Mutating a minibinder against L-2-amino-thiazoline-4-carboxylic acid hydrolase

The target was L-2-amino-thiazoline-4-carboxylic acid hydrolase from a Chloroflexota bacterium.

Target sequence: MDTSNMTEGQRRMWDQLVTILLYGLEKGLWDMLGEASFAVTNTVGREMLRVMQEAGLQLDQEDPGELVAEIGRRFVADMAIAESFDIEKENSTVALRVHKCLLMDVEKKLLDQGIKPFMCPFLNIAMAALRERTGGATTITQFDVNPETHRCLLRFQLLD

Starting binder: EDYVEEMFRLAANLENAKNKEEYIKALKEALEFLEKYDPDDDDDDKFTIFVKMLKRILKEVLQ

Computed backbone of the complex, before any changes:
Amino acid sequence: MDTSNMTEGQRRMWDQLVTILLYGLEKGLWDMLGEASFAVTNTVGREMLRVMQEAGLQLDQEDPGELVAEIGRRFVADMAIAESFDIEKENSTVALRVHKCLLMDVEKKLLDQGIKPFMCPFLNIAMAALRERTGGATTITQFDVNPETHRCLLRFQLLD
Amino acid sequence: EDYVEEMFRLAANLENAKNKEEYIKALKEALEFLEKYDPDDDDDDKFTIFVKMLKRILKEVLQ
């Protein structure tokens, strides 16, 4: 499909259809693997990061908070996956708050069925990038999805 | 442009797969659909990046 001729309405419908496909993928993986689906997140994150780097993402920031912020900027400014984000770094944690994410409807549909979402570009790519910096020592300690406020909170623990 | 119907069908096939064989078939069909949309490597728009990401994800899941 040639996207250069799409109207704004067609672009929004395309965004929704792509998110529906992502929902089907996550639901199907969960039905097959259950919680073992979370093992997919590391591989998915590395591959998504590579695509972003091939598309010009440069992650040369020394500070982990600034590194996550660069990822957030590309998602908001270049991909319009969310309306806005903010970063808070405290000691060895990085908190990423995301507002009005395109994938919120997908995540709500999964949560309503007792499925913990595991394919979120913010989560997967940020985790992959942080783990490359820390030799794999980064963990996620919080992943809260609030459809009522249209906000997601991701908290990464850096172990150094 | 019938991609709307095709995307709904692909999503339904993934959601309704009853076993691993049906799921793998649905994944392959989704990948084939996305391969029709040949993203230009010089094109940095959201659609191109997102299609590339989905293709990478589907290939990894199919391994």

Structures and outcomes were computed rather than measured, with binding changes reflecting how a structure prediction model scored each interface.

The mutant K20->M/I49->K came out behind the starting design in the prediction. Binder K20 had rested against target M32, and binder I49 against target A55 and M79. The mutant could not be placed reliably. A charge on the nonpolar patch facing position 49 was a plausible cause, though the mutations were not separated.

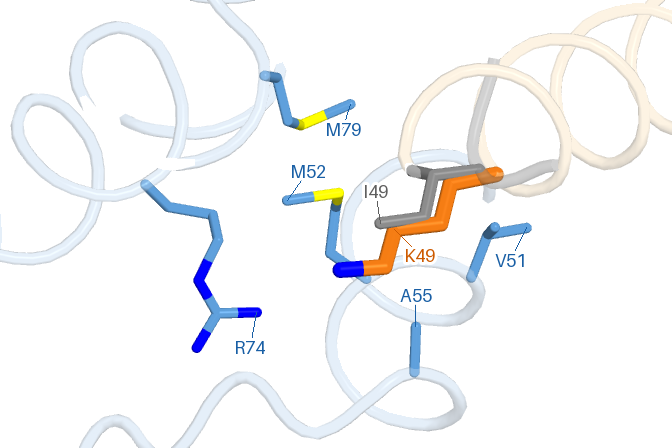
Binder I49->K, old side chain gray and new orange, with target V51, M52, A55 and M79 in blue. Here and below, any dashes link polar atoms that lie close in one sampled model; a bond that most other predictions lack is treated as absent in the text.

L14->I/Y23->L/K46->R was superior by the score and became the incumbent. Binder R46 kept the lysine's salt bridge to target D15 and added hydrogen bonds to the backbone of target M79 and A80. Binder I14 moved from target G24 to I20 and L21, while binder L23 lost the tyrosine's backbone hydrogen bonds but still touched target G28. Arginine's ability to serve several acceptors at once may have helped, but no mutation could be credited alone.

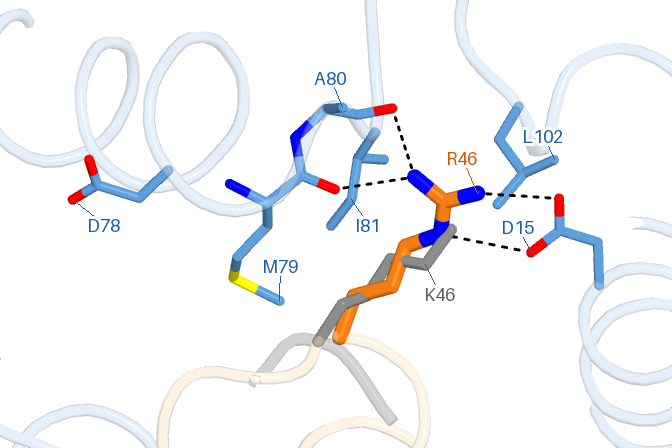
Binder K46->R with target D15, M79 and A80.

D44->G/F47->Y scored about level with the incumbent and was not kept. Binder Y47 stayed against target R11, W14 and D15, adding a hydrogen bond to D15 and a contact with M6. Loop position 44 remained marginal, and binder I49 lost target A55. The extra hydrogen bond brought no evident net gain.

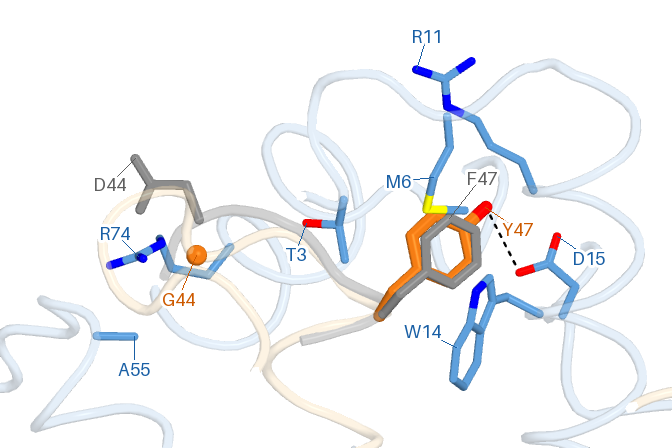
Binder F47->Y and D44->G with target R11, W14, D15, A55 and R74.

L27->Y/L58->F left the prediction essentially unchanged, and the incumbent stood. Both binder positions still lay against target L25, and the tyrosine gave up target G24 while hydrogen bonding to the backbone of target L25 and L29. Aromatic rings seemed tolerated here without being an advantage.

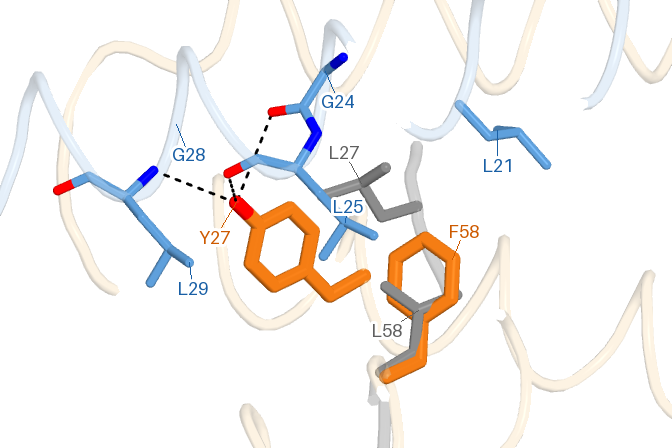
Binder L27->Y and L58->F with target G24, L25 and L29.

L23->W/M53->T/I57->Y was inferior by the score. In the incumbent, binder M53 met target M48, V51 and M52, binder I57 met target L25, V44, M48 and M119, and binder L23 met target G28. No dependable pose emerged for the mutant. Two bulky rings and a short polar side chain may have fitted this largely hydrophobic surface poorly.

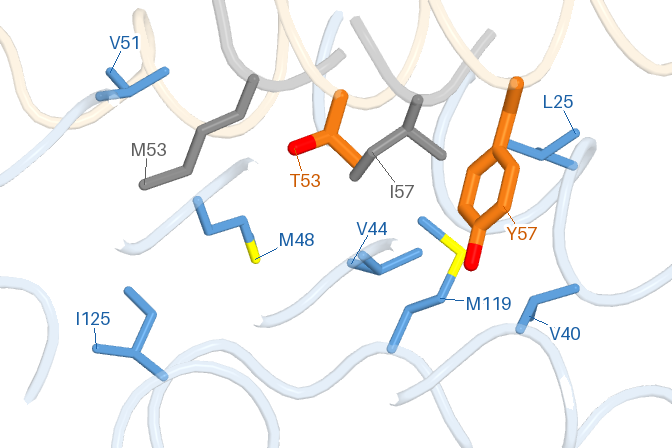
Binder I57->Y and M53->T with target L25, V44, M48 and V51.

The prediction put A11->F/L27->T/M53->L behind the incumbent. Binder F11 reached target Y23 as well as I20, but binder T27 lost target G24, binder L53 lost target M52, and binder I57 came away from target L25. Thinner packing along the second and third helices may have outweighed anything the new ring offered.

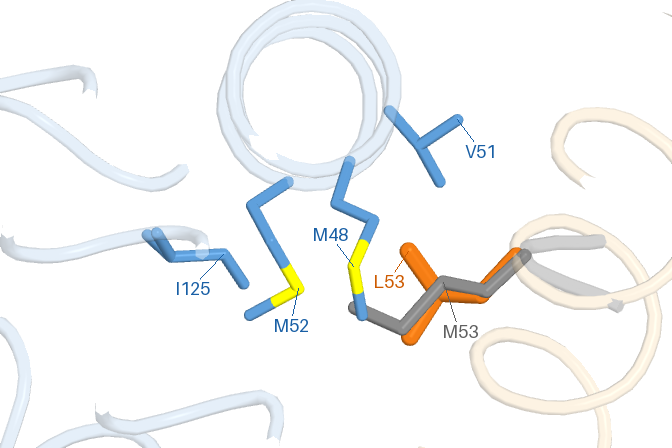
Binder M53->L with target M48, V51 and M52.

L27->T/R46->F/M53->E came out far behind, with no trustworthy placement on the target. Phenylalanine could not reproduce binder R46's salt bridge to target D15 or its backbone hydrogen bonds, and glutamate put a charge where binder M53 had faced hydrophobic side chains. Either could have been costly, as could shortening binder L27 beside target G24 and L25.

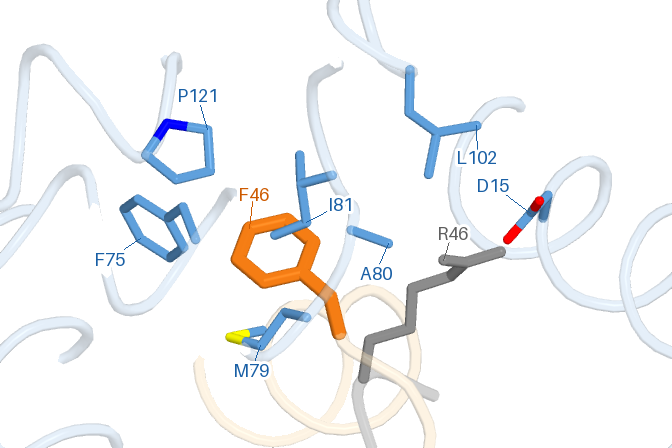
Binder R46->F, laid onto the earlier design's pose, with target D15, M79, A80 and I81.

By the score, F33->S/K52->T was inferior. Binder F33 had leaned on target L17, whereas serine found no lasting partner. Binder T52 settled against target V51, but the pose shifted and binder M7 lost target W14. The ring at 33 may have helped seat the binder.

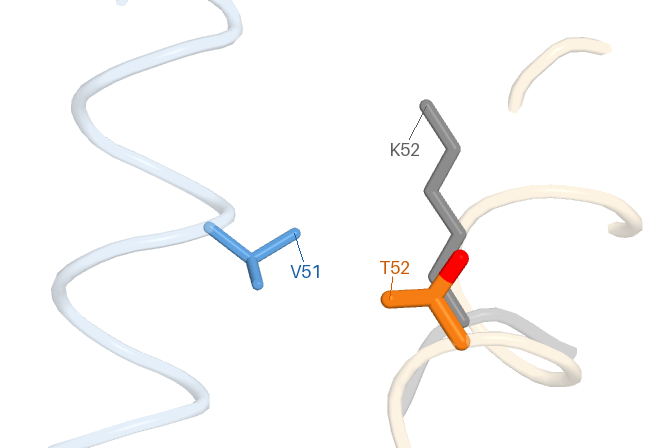
Binder K52->T with target V51.

E15->Q/Y37->F/R56->F roughly tied with the incumbent and was set aside. Binder F56 exchanged salt bridges to target E47 and E54 for packing along T43, V44 and E47. Binder Q15 lost the bridge to target K109 but touched target Y23, and binder F37 lay against target M1 and W14. New packing apparently offset the lost charge pairs.

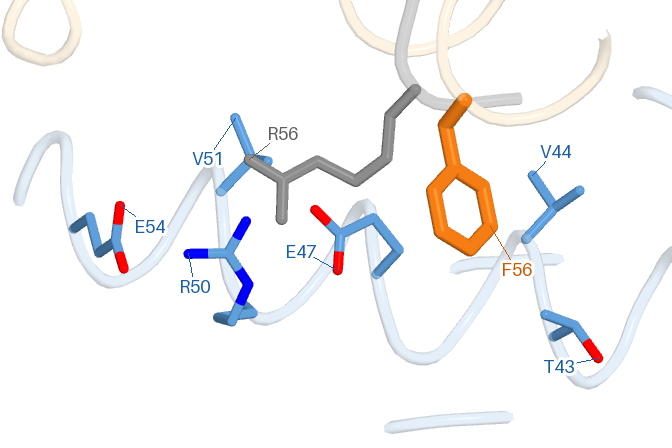
Binder R56->F with target T43, V44, E47 and E54.

L27->V/F33->H/E60->H fell behind in the prediction. Binder H60 removed a negative charge near target E47 and touched T43, yet binder V27 only grazed target L25, binder H33 lost target L17, and the pose moved. Lost hydrophobic contact on the second helix probably mattered more than any relief of repulsion.

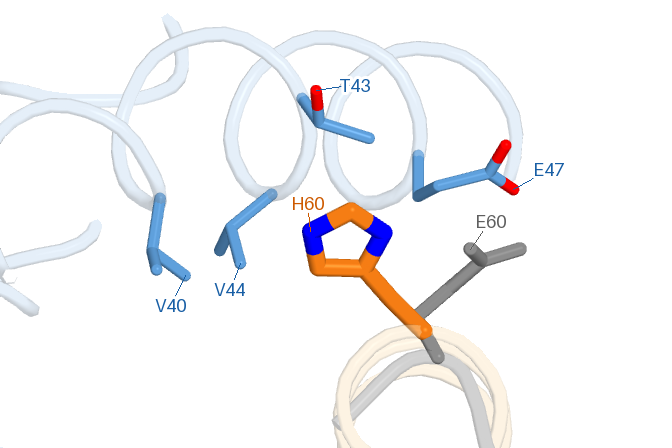
Binder E60->H with target T43, V44 and E47.

M7->I/F8->I/I49->T proved inferior by the score. Binder M7 had spanned target M13, W14 and L17, of which isoleucine kept only L17. Binder T49 held target M79 but lost A55, and position 8 had no stable contact before or after. The shorter reach at 7 and 49 was the likeliest explanation.

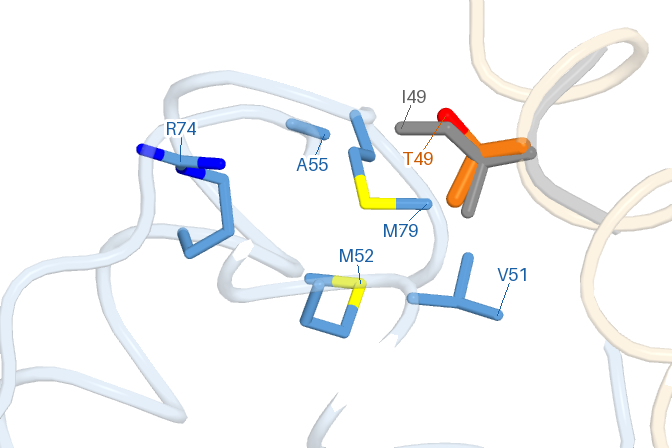
Binder I49->T with target M52, A55 and M79.

With I14->W/F47->L/I49->R, the design came out far behind and its pose was uncertain. Binder I14 had sat against target I20 and L21, binder F47 against target R11, W14 and D15, and binder I49 against target A55 and M79. Crowding at 14, a smaller side chain at 47 and another charge at 49 were all possible causes.

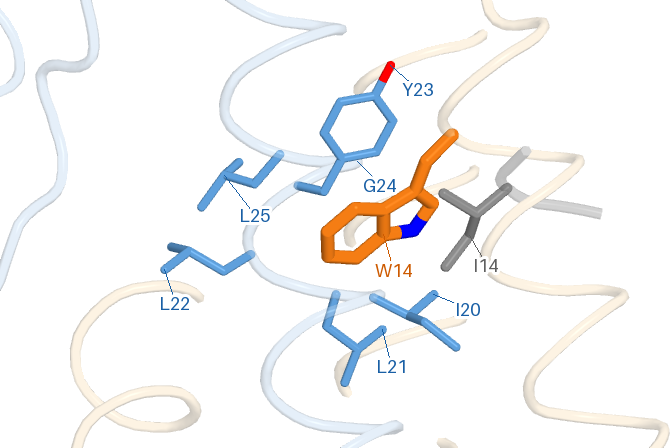
Binder I14->W with target I20, L21, G24 and L25.

F33->V/R46->F/F47->I scored as inferior to the incumbent. No reliable complex was predicted, so only the old contacts offered clues. The mutations removed binder R46's polar links to target D15, M79 and A80, and shrank the side chains that had reached target L17 and W14. As before, R46->F was not tested alone.

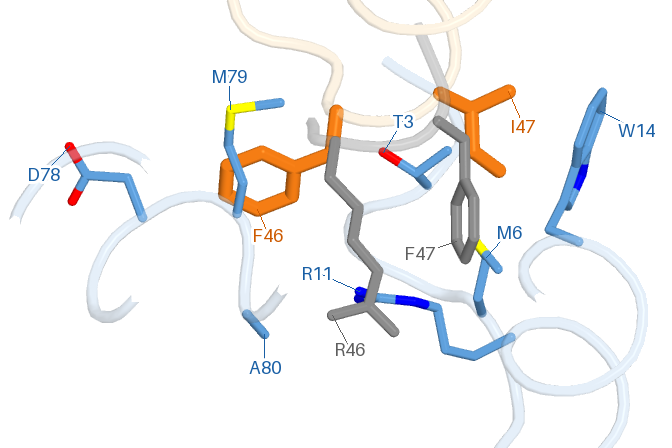
Binder R46->F and F47->I with target R11, W14, M79 and A80.

F8->M/I14->L/F47->R made little difference to the score and was not carried forward. Binder R47 still lay along target R11 and W14 and formed a salt bridge with D15, suggesting that a long cationic side chain could stand in for the ring. In the shifted pose, binder L14 met target L21, G24 and L25, binder L27 lost the latter two, and binder M8 only brushed target L17.

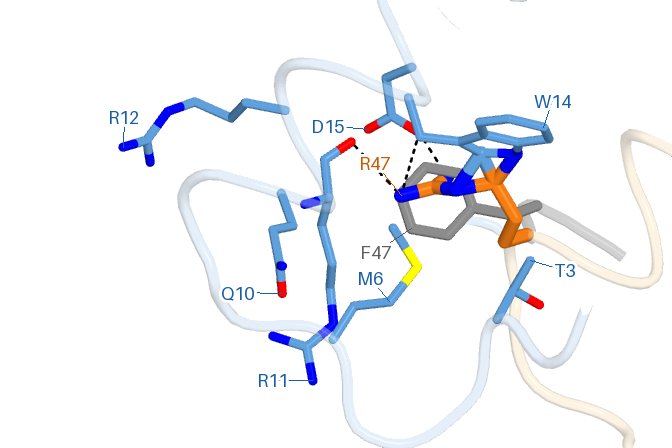
Binder F47->R with target R11, W14 and D15.

I14->L/D44->S came out ahead in the prediction and replaced the incumbent. The restored binder L14 faced target G24 and L25 instead of I20 and L21. Binder V4 and F8 regained target L17, with F8 also reaching I20, while binder S44 remained peripheral. Better seating of the first helix was a reasonable inference, although the same reversion had given no net gain alongside other mutations.

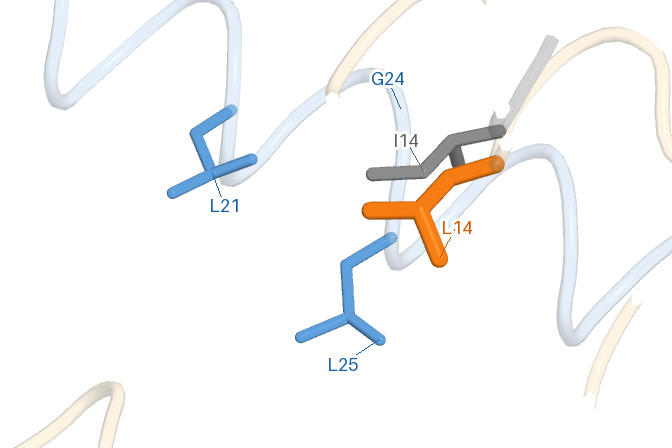
Binder I14->L, with the old binder laid onto the new pose, beside target L21, G24 and L25.

A11->G/E15->A/N19->S was superior by the score and was adopted. Binder G11 only skimmed target I20 and L21, where alanine had packed. Binder A15 gave up a hydrogen bond to target Y23, kept target K27 and made a backbone-to-backbone hydrogen bond with target G24. Binder M7 gained target Q16 and I20 as binder Y3 and V4 lost contacts, and position 19 stayed marginal. Smaller side chains at 11 and 15 may together have let the helix approach more closely.

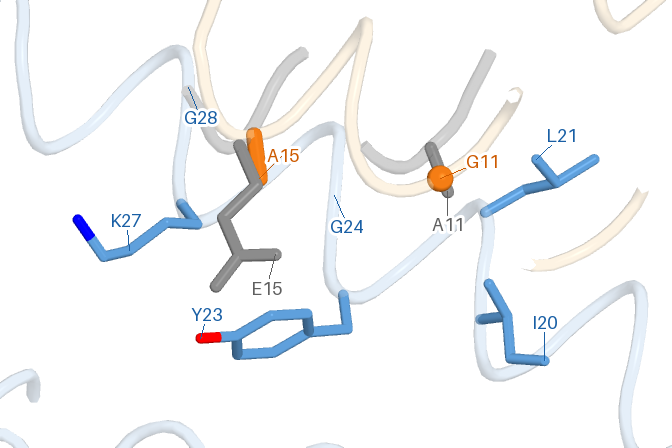
Binder E15->A and A11->G with target I20, L21, Y23, G24 and K27.

D42->E/M53->I came out behind this incumbent. Binder position 42 had no persistent contact with either side chain, while binder I53 kept target M48 and V51 but lost M52, as leucine had. Binder F33 and D43 also lost contacts. This suggested that methionine's long, unbranched side chain suited position 53.

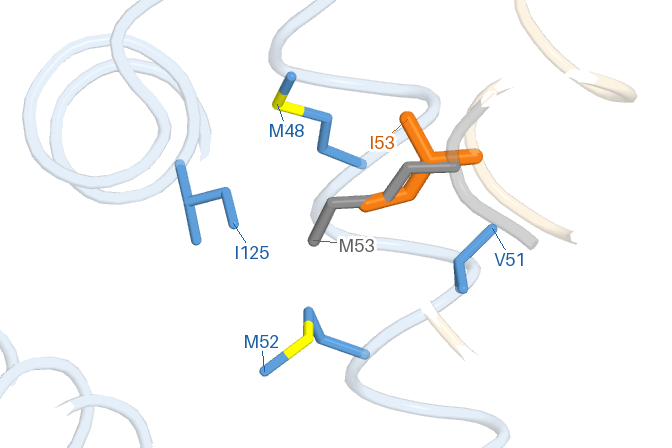
Binder M53->I with target M48, V51 and M52.

The best design overall carried A11->G/E15->A/N19->S/Y23->L/D44->S/K46->R relative to the start. It came out far ahead of the starting design, with a confidently predicted interface.

Final binder: EDYVEEMFRLGANLANAKSKEELIKALKEALEFLEKYDPDDDDSDRFTIFVKMLKRILKEVLQ

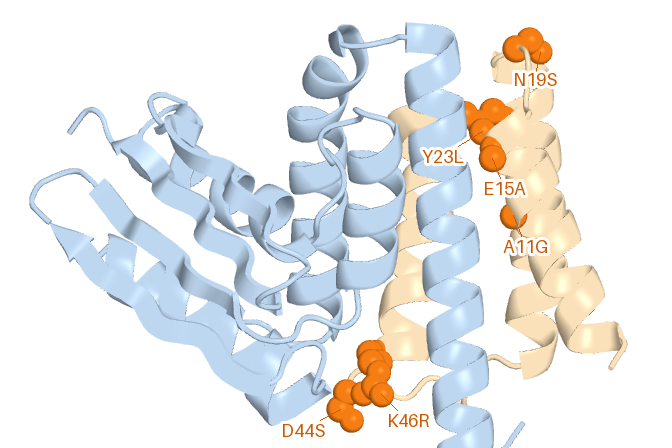
The whole final complex, target pale blue and binder pale orange, with side chains that differ from the start as orange spheres.

The predictions favored a broad hydrophobic face with polar anchors at its edges. On the binder's third helix, that meant methionine at 53 against target M48, V51 and M52, flanked by nonpolar I49, F50, I57 and V61. Arginine at binder 46 paired with target D15 and the backbone of M79. Binder 47 accepted phenylalanine, tyrosine or arginine beside target W14, and binder R56's salt bridges to target E47 and E54 appeared replaceable by packing.

Along the target stretch from M13 to M32, the predictions favored nonpolar binder M7, F8, L14, L23, F33 and L34, with small residues at 11 and 15 near target G24. They disfavored mutants with a polar or charged residue at binder 49, any tested replacement of M53 or F33, phenylalanine at 46, or a shorter side chain at 7 or 27. Every mutant combined several mutations, so these position preferences remained inferences.